The target is a DUF4116 domain-containing protein from Dialister micraerophilus.

Target sequence: MNELEREENQRIMPNYNEMTKEEALNAVNQYAGAYDQLPKYLKEDKDIALKTVEVDPWKIENMSEQLRNNKKIVMAAVSREGETYKFVGNELKNNQEVINQALQNDSDVKSLLTQEQKKKIPIKIEQQSRGRERILKEKED

Starting nanobody binder, numbered sequentially along its chain: EVQLVESGGGLVQAGGSLRLSCVASGINAGLFFMAWYRQPPGNERDWVATIRLDGTNYADSVKGRFTVSRDNAKNTLYLQMNSLEPEDTATYYCWDFFRNIWGQGTLVTVSS

This is the structural model for those sequences.
């Protein structure tokens, strides 16, 4: 219903399809949610997607599979919000650098991993995850 | 959260002028892609004017008579309406494109 209403408004308003990359970058830099309203060709632009994730890492969920398999975009997301690992595309889901970066940000990412992936966690990261988890629990008390 | 509220509507004689305002609350980063629409009584909502990063556009029926502008320091969108005609009678709405939100509208009645 909201999508149909938006399509009708775009059809009435001339020149919607003439949105520039500069306008889109400006919009997502100020409001990451603007990404959802971009024309399709701009939604696939890697620079716009990267800027969007830099403003709000959780927007990676709304991106295409191709963008969720882009290592630069994925690393930008998981380095700031490790839990966004759950939206990483299949081609990067087993990438050890991605997994390690997500775990360094958020030890709870371990619950998103398979047993085979857990076996590959470096001992150094495993020890850091336990320490960080203890600190967070103490702050919540 | 973010709300748009129009004001400035009323009854005006043909040939007169009105200035409509659309105040956005809850926005910190300003208004980038905004539009005015109008719904004449018993009719569908029609596009009136758009203001974007690169400029403004107007429906042919209002060109030269209406001017859209914004003041991002006040989070306010304006529509200056001059040389009003009875056919301009409608409820006027502002629309934030990127947030996909509408105001509740303000009624403009242009009498003969």
């Amino acid at each position: 219903m909201n999508e149909l209403e938006r399509e009708e408004n775009q059809r009435i308003m001339p020149n919607y399809n003439e949105m520039t990359k500069e306008e889109a970058l400006n919009a997502v830099n100020q409001y990451a949610g603007a990404y959802d309203q971009l024309p399709k060709y701009l939604k696939e632009d890697k620079d716009i997607a990267l800027k969007t994730v830099e403003v709000d890492p959780w927007k990676i969920e709304n991106m295409s599979e191709q963008l969720r398999n882009n290592k630069k975009i994925v690393m930008a997301a998981v380095s700031r919000e490790g839990e966004t690992y759950k939206f990483v595309g299949n081609e990067l889901k087993n990438n050890q650098e991605v997994i390690n970066q997500a775990l360094q940000n958020d030890s709870d990412v371990k619950s998103l991993l398979t047993q085979e992936q857990k076996k590959k966690i470096p001992i150094k990261i495993e020890q850091q995850s336990r320490g960080r988890e203890r600190i967070l629990k103490e702050k919540e008390d | 959260e973010v709300q748009l509220v129009e004001s400035g509507g009323g009854l005006v004689q043909a040939g007169g002028s009105l200035r409509l305002s659309c105040v956005a609350s809850g926005i910190n980063a300003g208004l980038f892609f905004m539009a005015w629409y109008r719904q004449p009584p018993g009719n569908e909502r029609d596009w009136v004017a758009t203001i974007r990063l690169d400029g403004t556009n107007y429906a042919d029926s209002v060109k030269g008579r209406f001017t859209v502008s914004r003041d991002n320091a006040k989070n306010t969108l304006y529509l200056q309406m001059n040389s009003l005609e009875p056919e301009d009678t409608a409820t006027y709405y502002c629309w934030d494109f990127f947030r996909n939100i509408w105001g509740q509208g303000t009624l403009v009645t242009v009498s003969s």

All structures and binding effects described here are computational predictions, not measurements.

## Round 1: position 57

The variant with serine in place of Asn57, in the binder's CDR2, shows essentially unchanged predicted binding. Asn57 only grazes target Asn15 and serine makes no consistent contact, so little appears to be at stake. The starting design remains the parent sequence, on which new mutations are made.

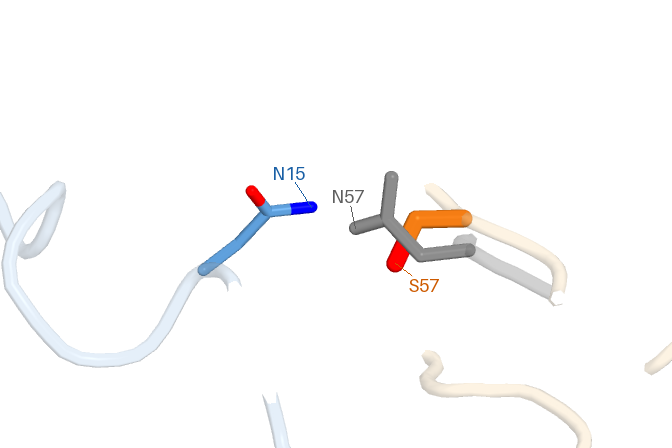
Serine (orange) in place of binder Asn57 (gray), with target Asn15 (blue). In every panel, a dashed line is a polar contact in that particular model; the text counts only contacts that most of the models share.

## Round 2: positions 50, 53 and 98

Leucine in place of Thr50 and lysine in place of both Leu53 and Phe98 amount to a large predicted setback. In the parent, the two CDR2 residues meet target Met13, Glu22 and Glu23, while Phe98 in CDR3 covers target Met19, Ala27 and Ala34. The variant cannot be placed reliably. A charge on that nonpolar patch may be responsible, but no mutation is isolated.

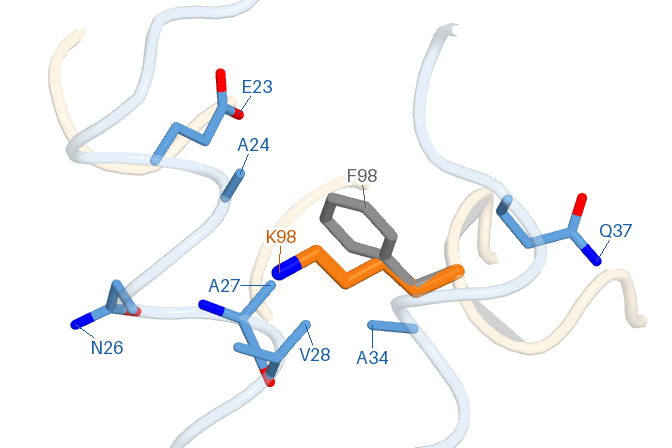
Lysine in place of Phe98, overlaid on the parent pose, near target Ala27 and Ala34.

## Round 3: positions 57 and 100

When it comes to serine in place of Asn57 with lysine in place of Asn100, predicted binding stays about where it was. The CDR3 lysine rests against target Gln37, which asparagine only brushed. However, binder Phe97 loses that same partner and binder Arg52 loses its hydrogen bond to the target's Asn15 backbone, possibly offsetting the gain.

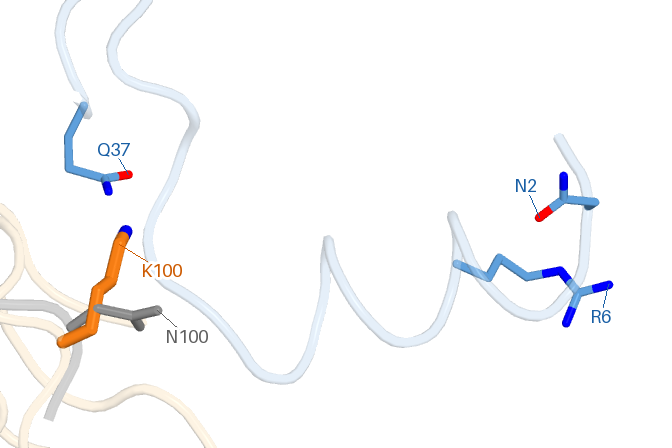
Lysine in place of Asn100, with target Asn2, Arg6 and Gln37.

## Round 4: positions 52 and 98

The variant with glycine in place of Arg52 and valine in place of Phe98 shows reduced predicted binding. Glycine gives up the salt bridge to target Glu23 and the hydrogen bond to target Asn15. The binder adopts a different pose, with valine against target Glu23 instead of the nonpolar patch. Either loss could explain the shift.

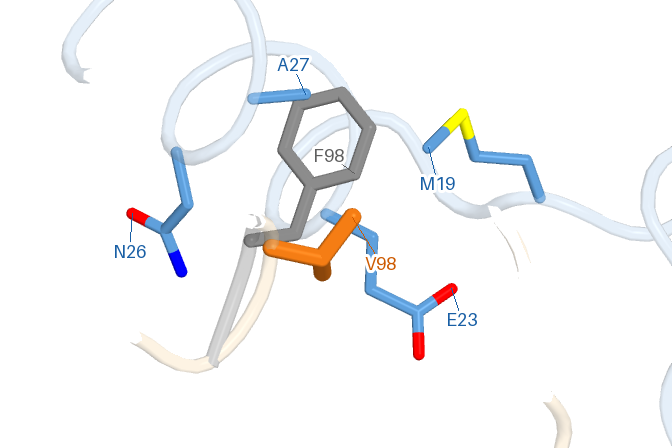
Valine in place of Phe98, with the parent overlaid on the new pose, near target Met19, Glu23 and Ala27.

## Round 5: position 97

Arginine in place of Phe97, in CDR3, is a major predicted setback. The phenyl ring lies against target Gln10, Tyr16 and Gln37, whereas the arginine variant yields no dependable model of the complex. A long, charged side chain seems poorly suited to this site.

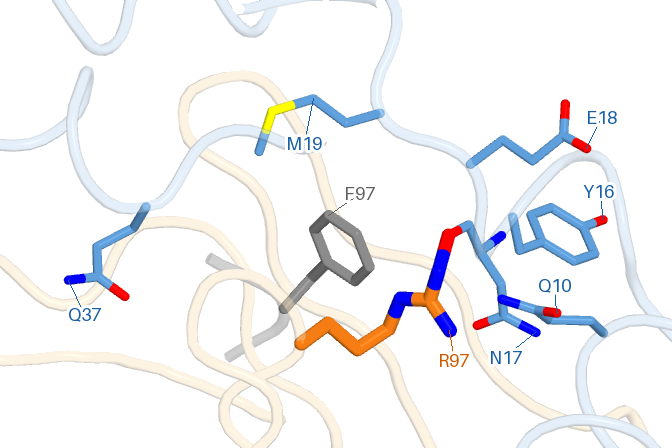
Arginine in place of Phe97, with target Gln10, Tyr16 and Gln37.

## Round 6: positions 29, 54 and 97

With serine in place of Ala29, asparagine in place of Asp54 and leucine in place of Phe97, predicted binding gets better. Ser29 in CDR1 makes fuller contact with target Gln30. Asn54 removes a negative charge beside target Glu23, plausibly relieving repulsion. Leu97 stays nonpolar and keeps target Tyr16, though not the ring's other partners. The contributions cannot be separated, and all three mutations enter the parent sequence.

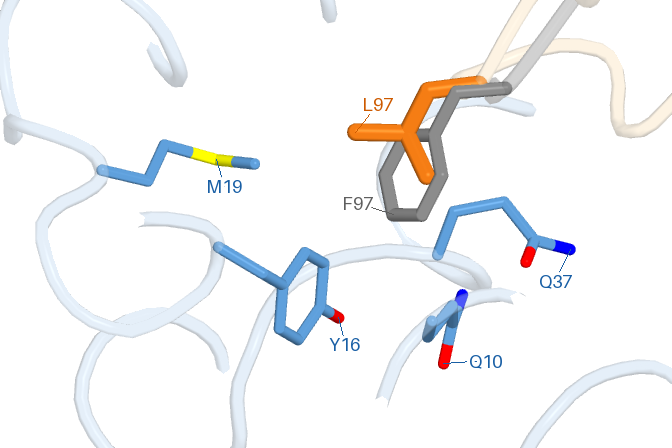
Leucine in place of Phe97, with target Gln10, Tyr16 and Gln37.

## Round 7: positions 32, 52 and 54

The variant with leucine in place of Phe32, asparagine in place of Arg52 and tyrosine in place of Asn54 shows sharply reduced predicted binding. In the parent, Phe32 touches target Gln30 and Asn54 skims target Glu22 and Glu23. Arg52 pairs with Glu23 and now hydrogen-bonds to the target's Glu18 backbone. No reliable complex emerges for the variant, perhaps because that charge pair is gone, although the other mutations may contribute.

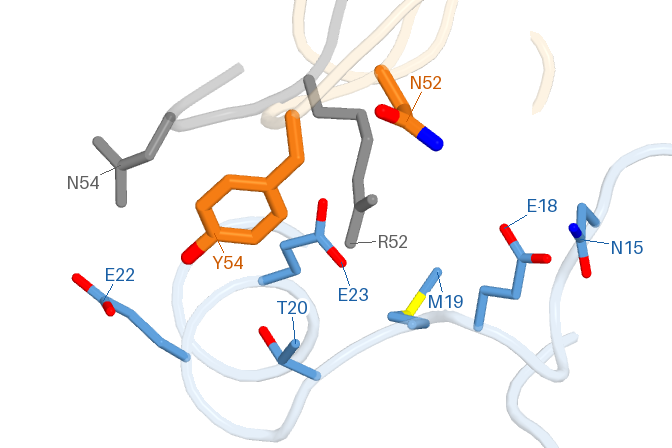
Asparagine in place of Arg52 and tyrosine in place of Asn54, with target Glu18, Glu22 and Glu23.

## Round 8: positions 52 and 100

Lysine in place of Arg52 with leucine in place of Asn100 is, on balance, a predicted setback. Leucine gains packing against target Met1 and Gln37. Lysine still reaches target Glu23 but forms neither the salt bridge nor the backbone hydrogen bond. This suggests that arginine's branched guanidinium group matters beyond its charge.

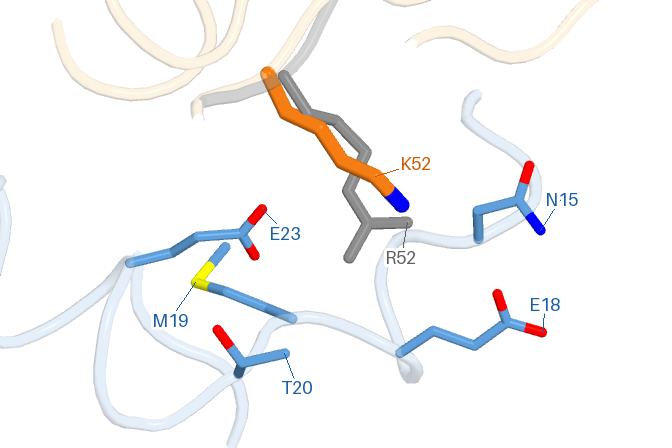
Lysine in place of Arg52, with target Glu18 and Glu23.

## Round 9: position 33

As for alanine in place of Phe33, in CDR1, predicted binding gets much worse. The ring spans target Met13, Met19 and Glu23, and without it the binder's placement becomes uncertain. A methyl group is probably too small to cover the two loop methionines.

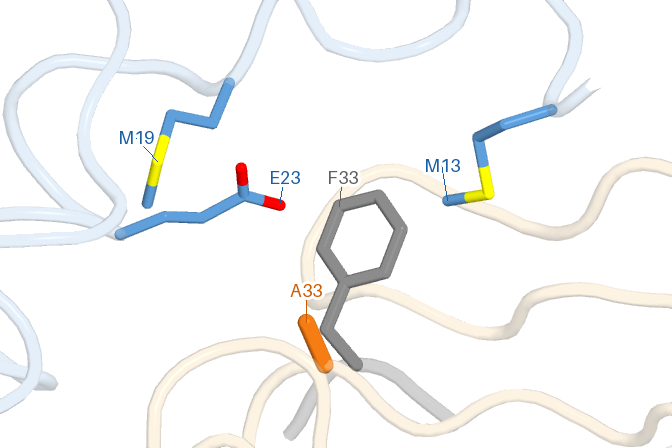
Alanine in place of Phe33, with target Met13, Met19 and Glu23.

## Round 10: positions 52 and 53

The variant with methionine in place of Arg52 and alanine in place of Leu53 shows greatly reduced predicted binding. It has no trustworthy pose, so the explanation is inferred from the parent. Methionine cannot reproduce the salt bridge to target Glu23, and alanine likely lacks leucine's reach along the target helix at Glu22, Glu23 and Asn26.

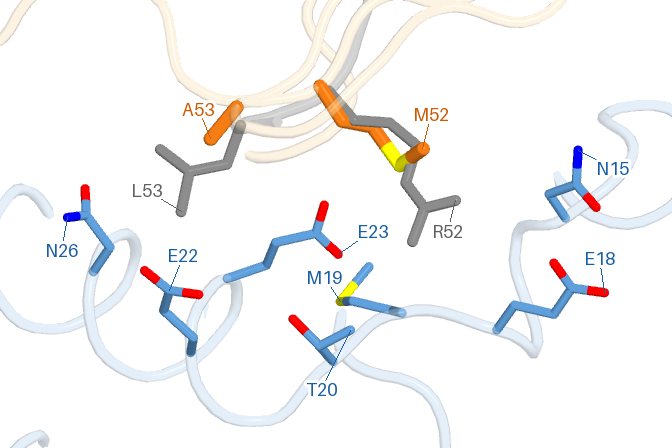
Methionine in place of Arg52 and alanine in place of Leu53, overlaid on the parent pose, near target Glu22, Glu23 and Asn26.

## Round 11: positions 32 and 100

Threonine in place of Phe32 and valine in place of Asn100 add up to a predicted improvement. Valine settles against target Gln37, which asparagine scarcely reached. Threonine, however, has less contact with target Gln30 than the ring did, and binder Trp95 loses target Met13, so the contacts do not fully explain the gain. Both mutations join the parent sequence.

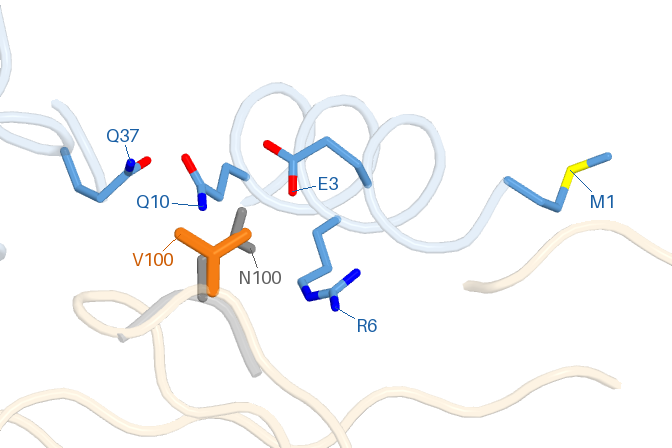
Valine in place of Asn100, with target Met1, Gln10 and Gln37.

## Round 12: positions 52 and 101

When it comes to serine in place of Arg52 with valine in place of Ile101, predicted binding gets far worse. The parent's Arg52 now forms salt bridges with both target Glu18 and Glu23, whereas Ile101 has no lasting target contact. The variant cannot be positioned with confidence, and the missing arginine is the likelier cause.

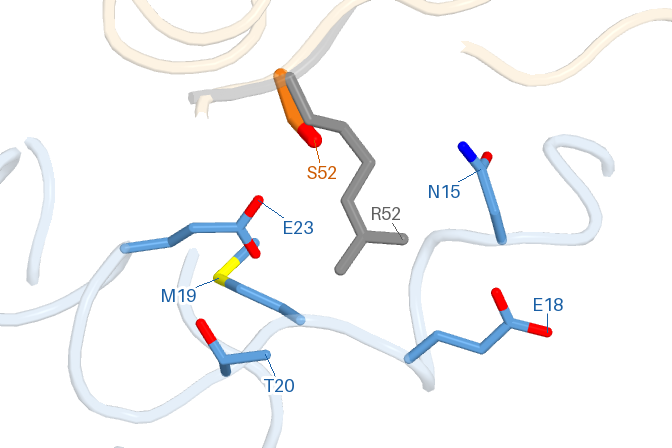
Serine in place of Arg52, overlaid on the parent pose, near target Glu18 and Glu23.

## Round 13: position 99

The variant with tyrosine in place of Arg99, in CDR3, shows improved predicted binding. Both side chains lie against target Tyr31, but an aromatic ring may suit this loop tyrosine better. Binder Leu97 also picks up target Gln37. The mutation is carried into the parent sequence.

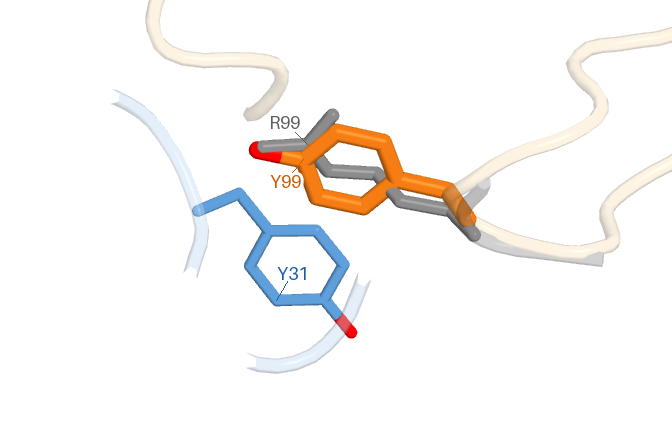
Tyrosine in place of Arg99, with target Tyr31.

## Round 14: position 29

Threonine in place of Ser29 is predicted to be a neutral change. Serine hydrogen-bonds to target Gln30, while threonine instead leans on target Tyr31, apparently an even trade. The parent sequence keeps serine.

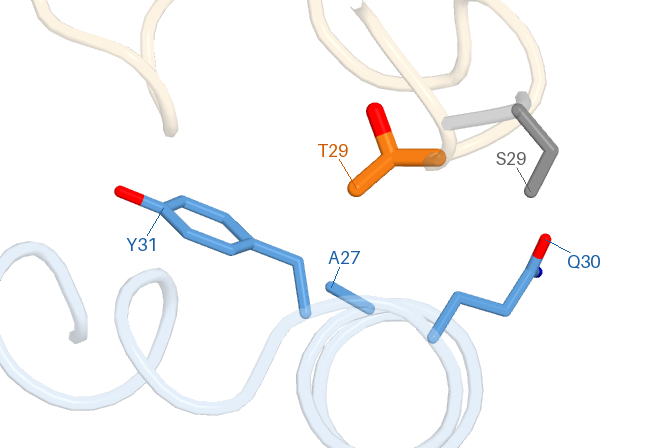
Threonine in place of Ser29, with target Ala27, Gln30 and Tyr31.

## Round 15: position 98

With leucine in place of Phe98, predicted binding gets much worse. Leucine keeps target Ala27 and Ala34 but no longer reaches target Met19 or Leu38, and binder Leu97 loses target Gln37. Nonpolar character alone seems insufficient here without the size and shape of the ring.

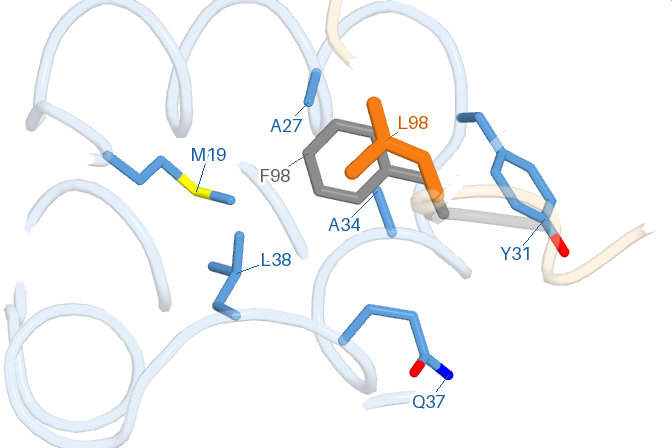
Leucine in place of Phe98, with target Met19, Ala27, Ala34 and Leu38.

## Final design

The best design is the round 13 variant, which has a confidently modelled interface and is predicted to bind far better than the start. It carries Ser29, Asn54 and Leu97 from round 6, Thr32 and Val100 from round 11, and Tyr99.

Final sequence: EVQLVESGGGLVQAGGSLRLSCVASGINSGLTFMAWYRQPPGNERDWVATIRLNGTNYADSVKGRFTVSRDNAKNTLYLQMNSLEPEDTATYYCWDLFYVIWGQGTLVTVSS

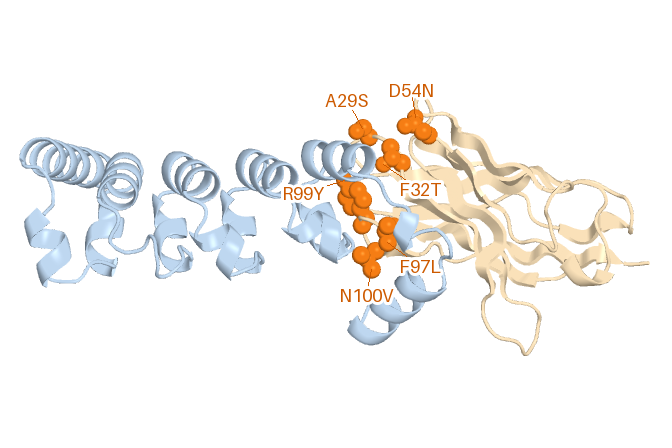
The final complex, with the target in pale blue, the binder in pale orange and side chains that differ from the start as orange spheres.

## What the predictions favor

The predictions favor large aromatic side chains at binder positions 33 and 98, covering the nonpolar surface formed by target Met13, Met19, Ala27, Ala34 and Leu38. They also favor arginine at position 52, facing target Glu18 and Glu23. Every variant lacking it fares worse, although each carries at least one other mutation. Nearby, the best design keeps Leu53 along the acidic target helix and has neutral asparagine at position 54.

In CDR3, tyrosine is preferred to arginine at position 99, opposite target Tyr31. Nonpolar Leu97 and Val100 fit beside target Tyr16 and Gln37, though their support comes only from combined mutations. Position 29 accepts serine or threonine, and position 57 asparagine or serine.

The predictions argue against shrinking binder Phe33 or Phe98, replacing Arg52 even with lysine, or placing arginine at position 97. More tentatively, they also disfavor a negative charge at position 54, beside the target's glutamates.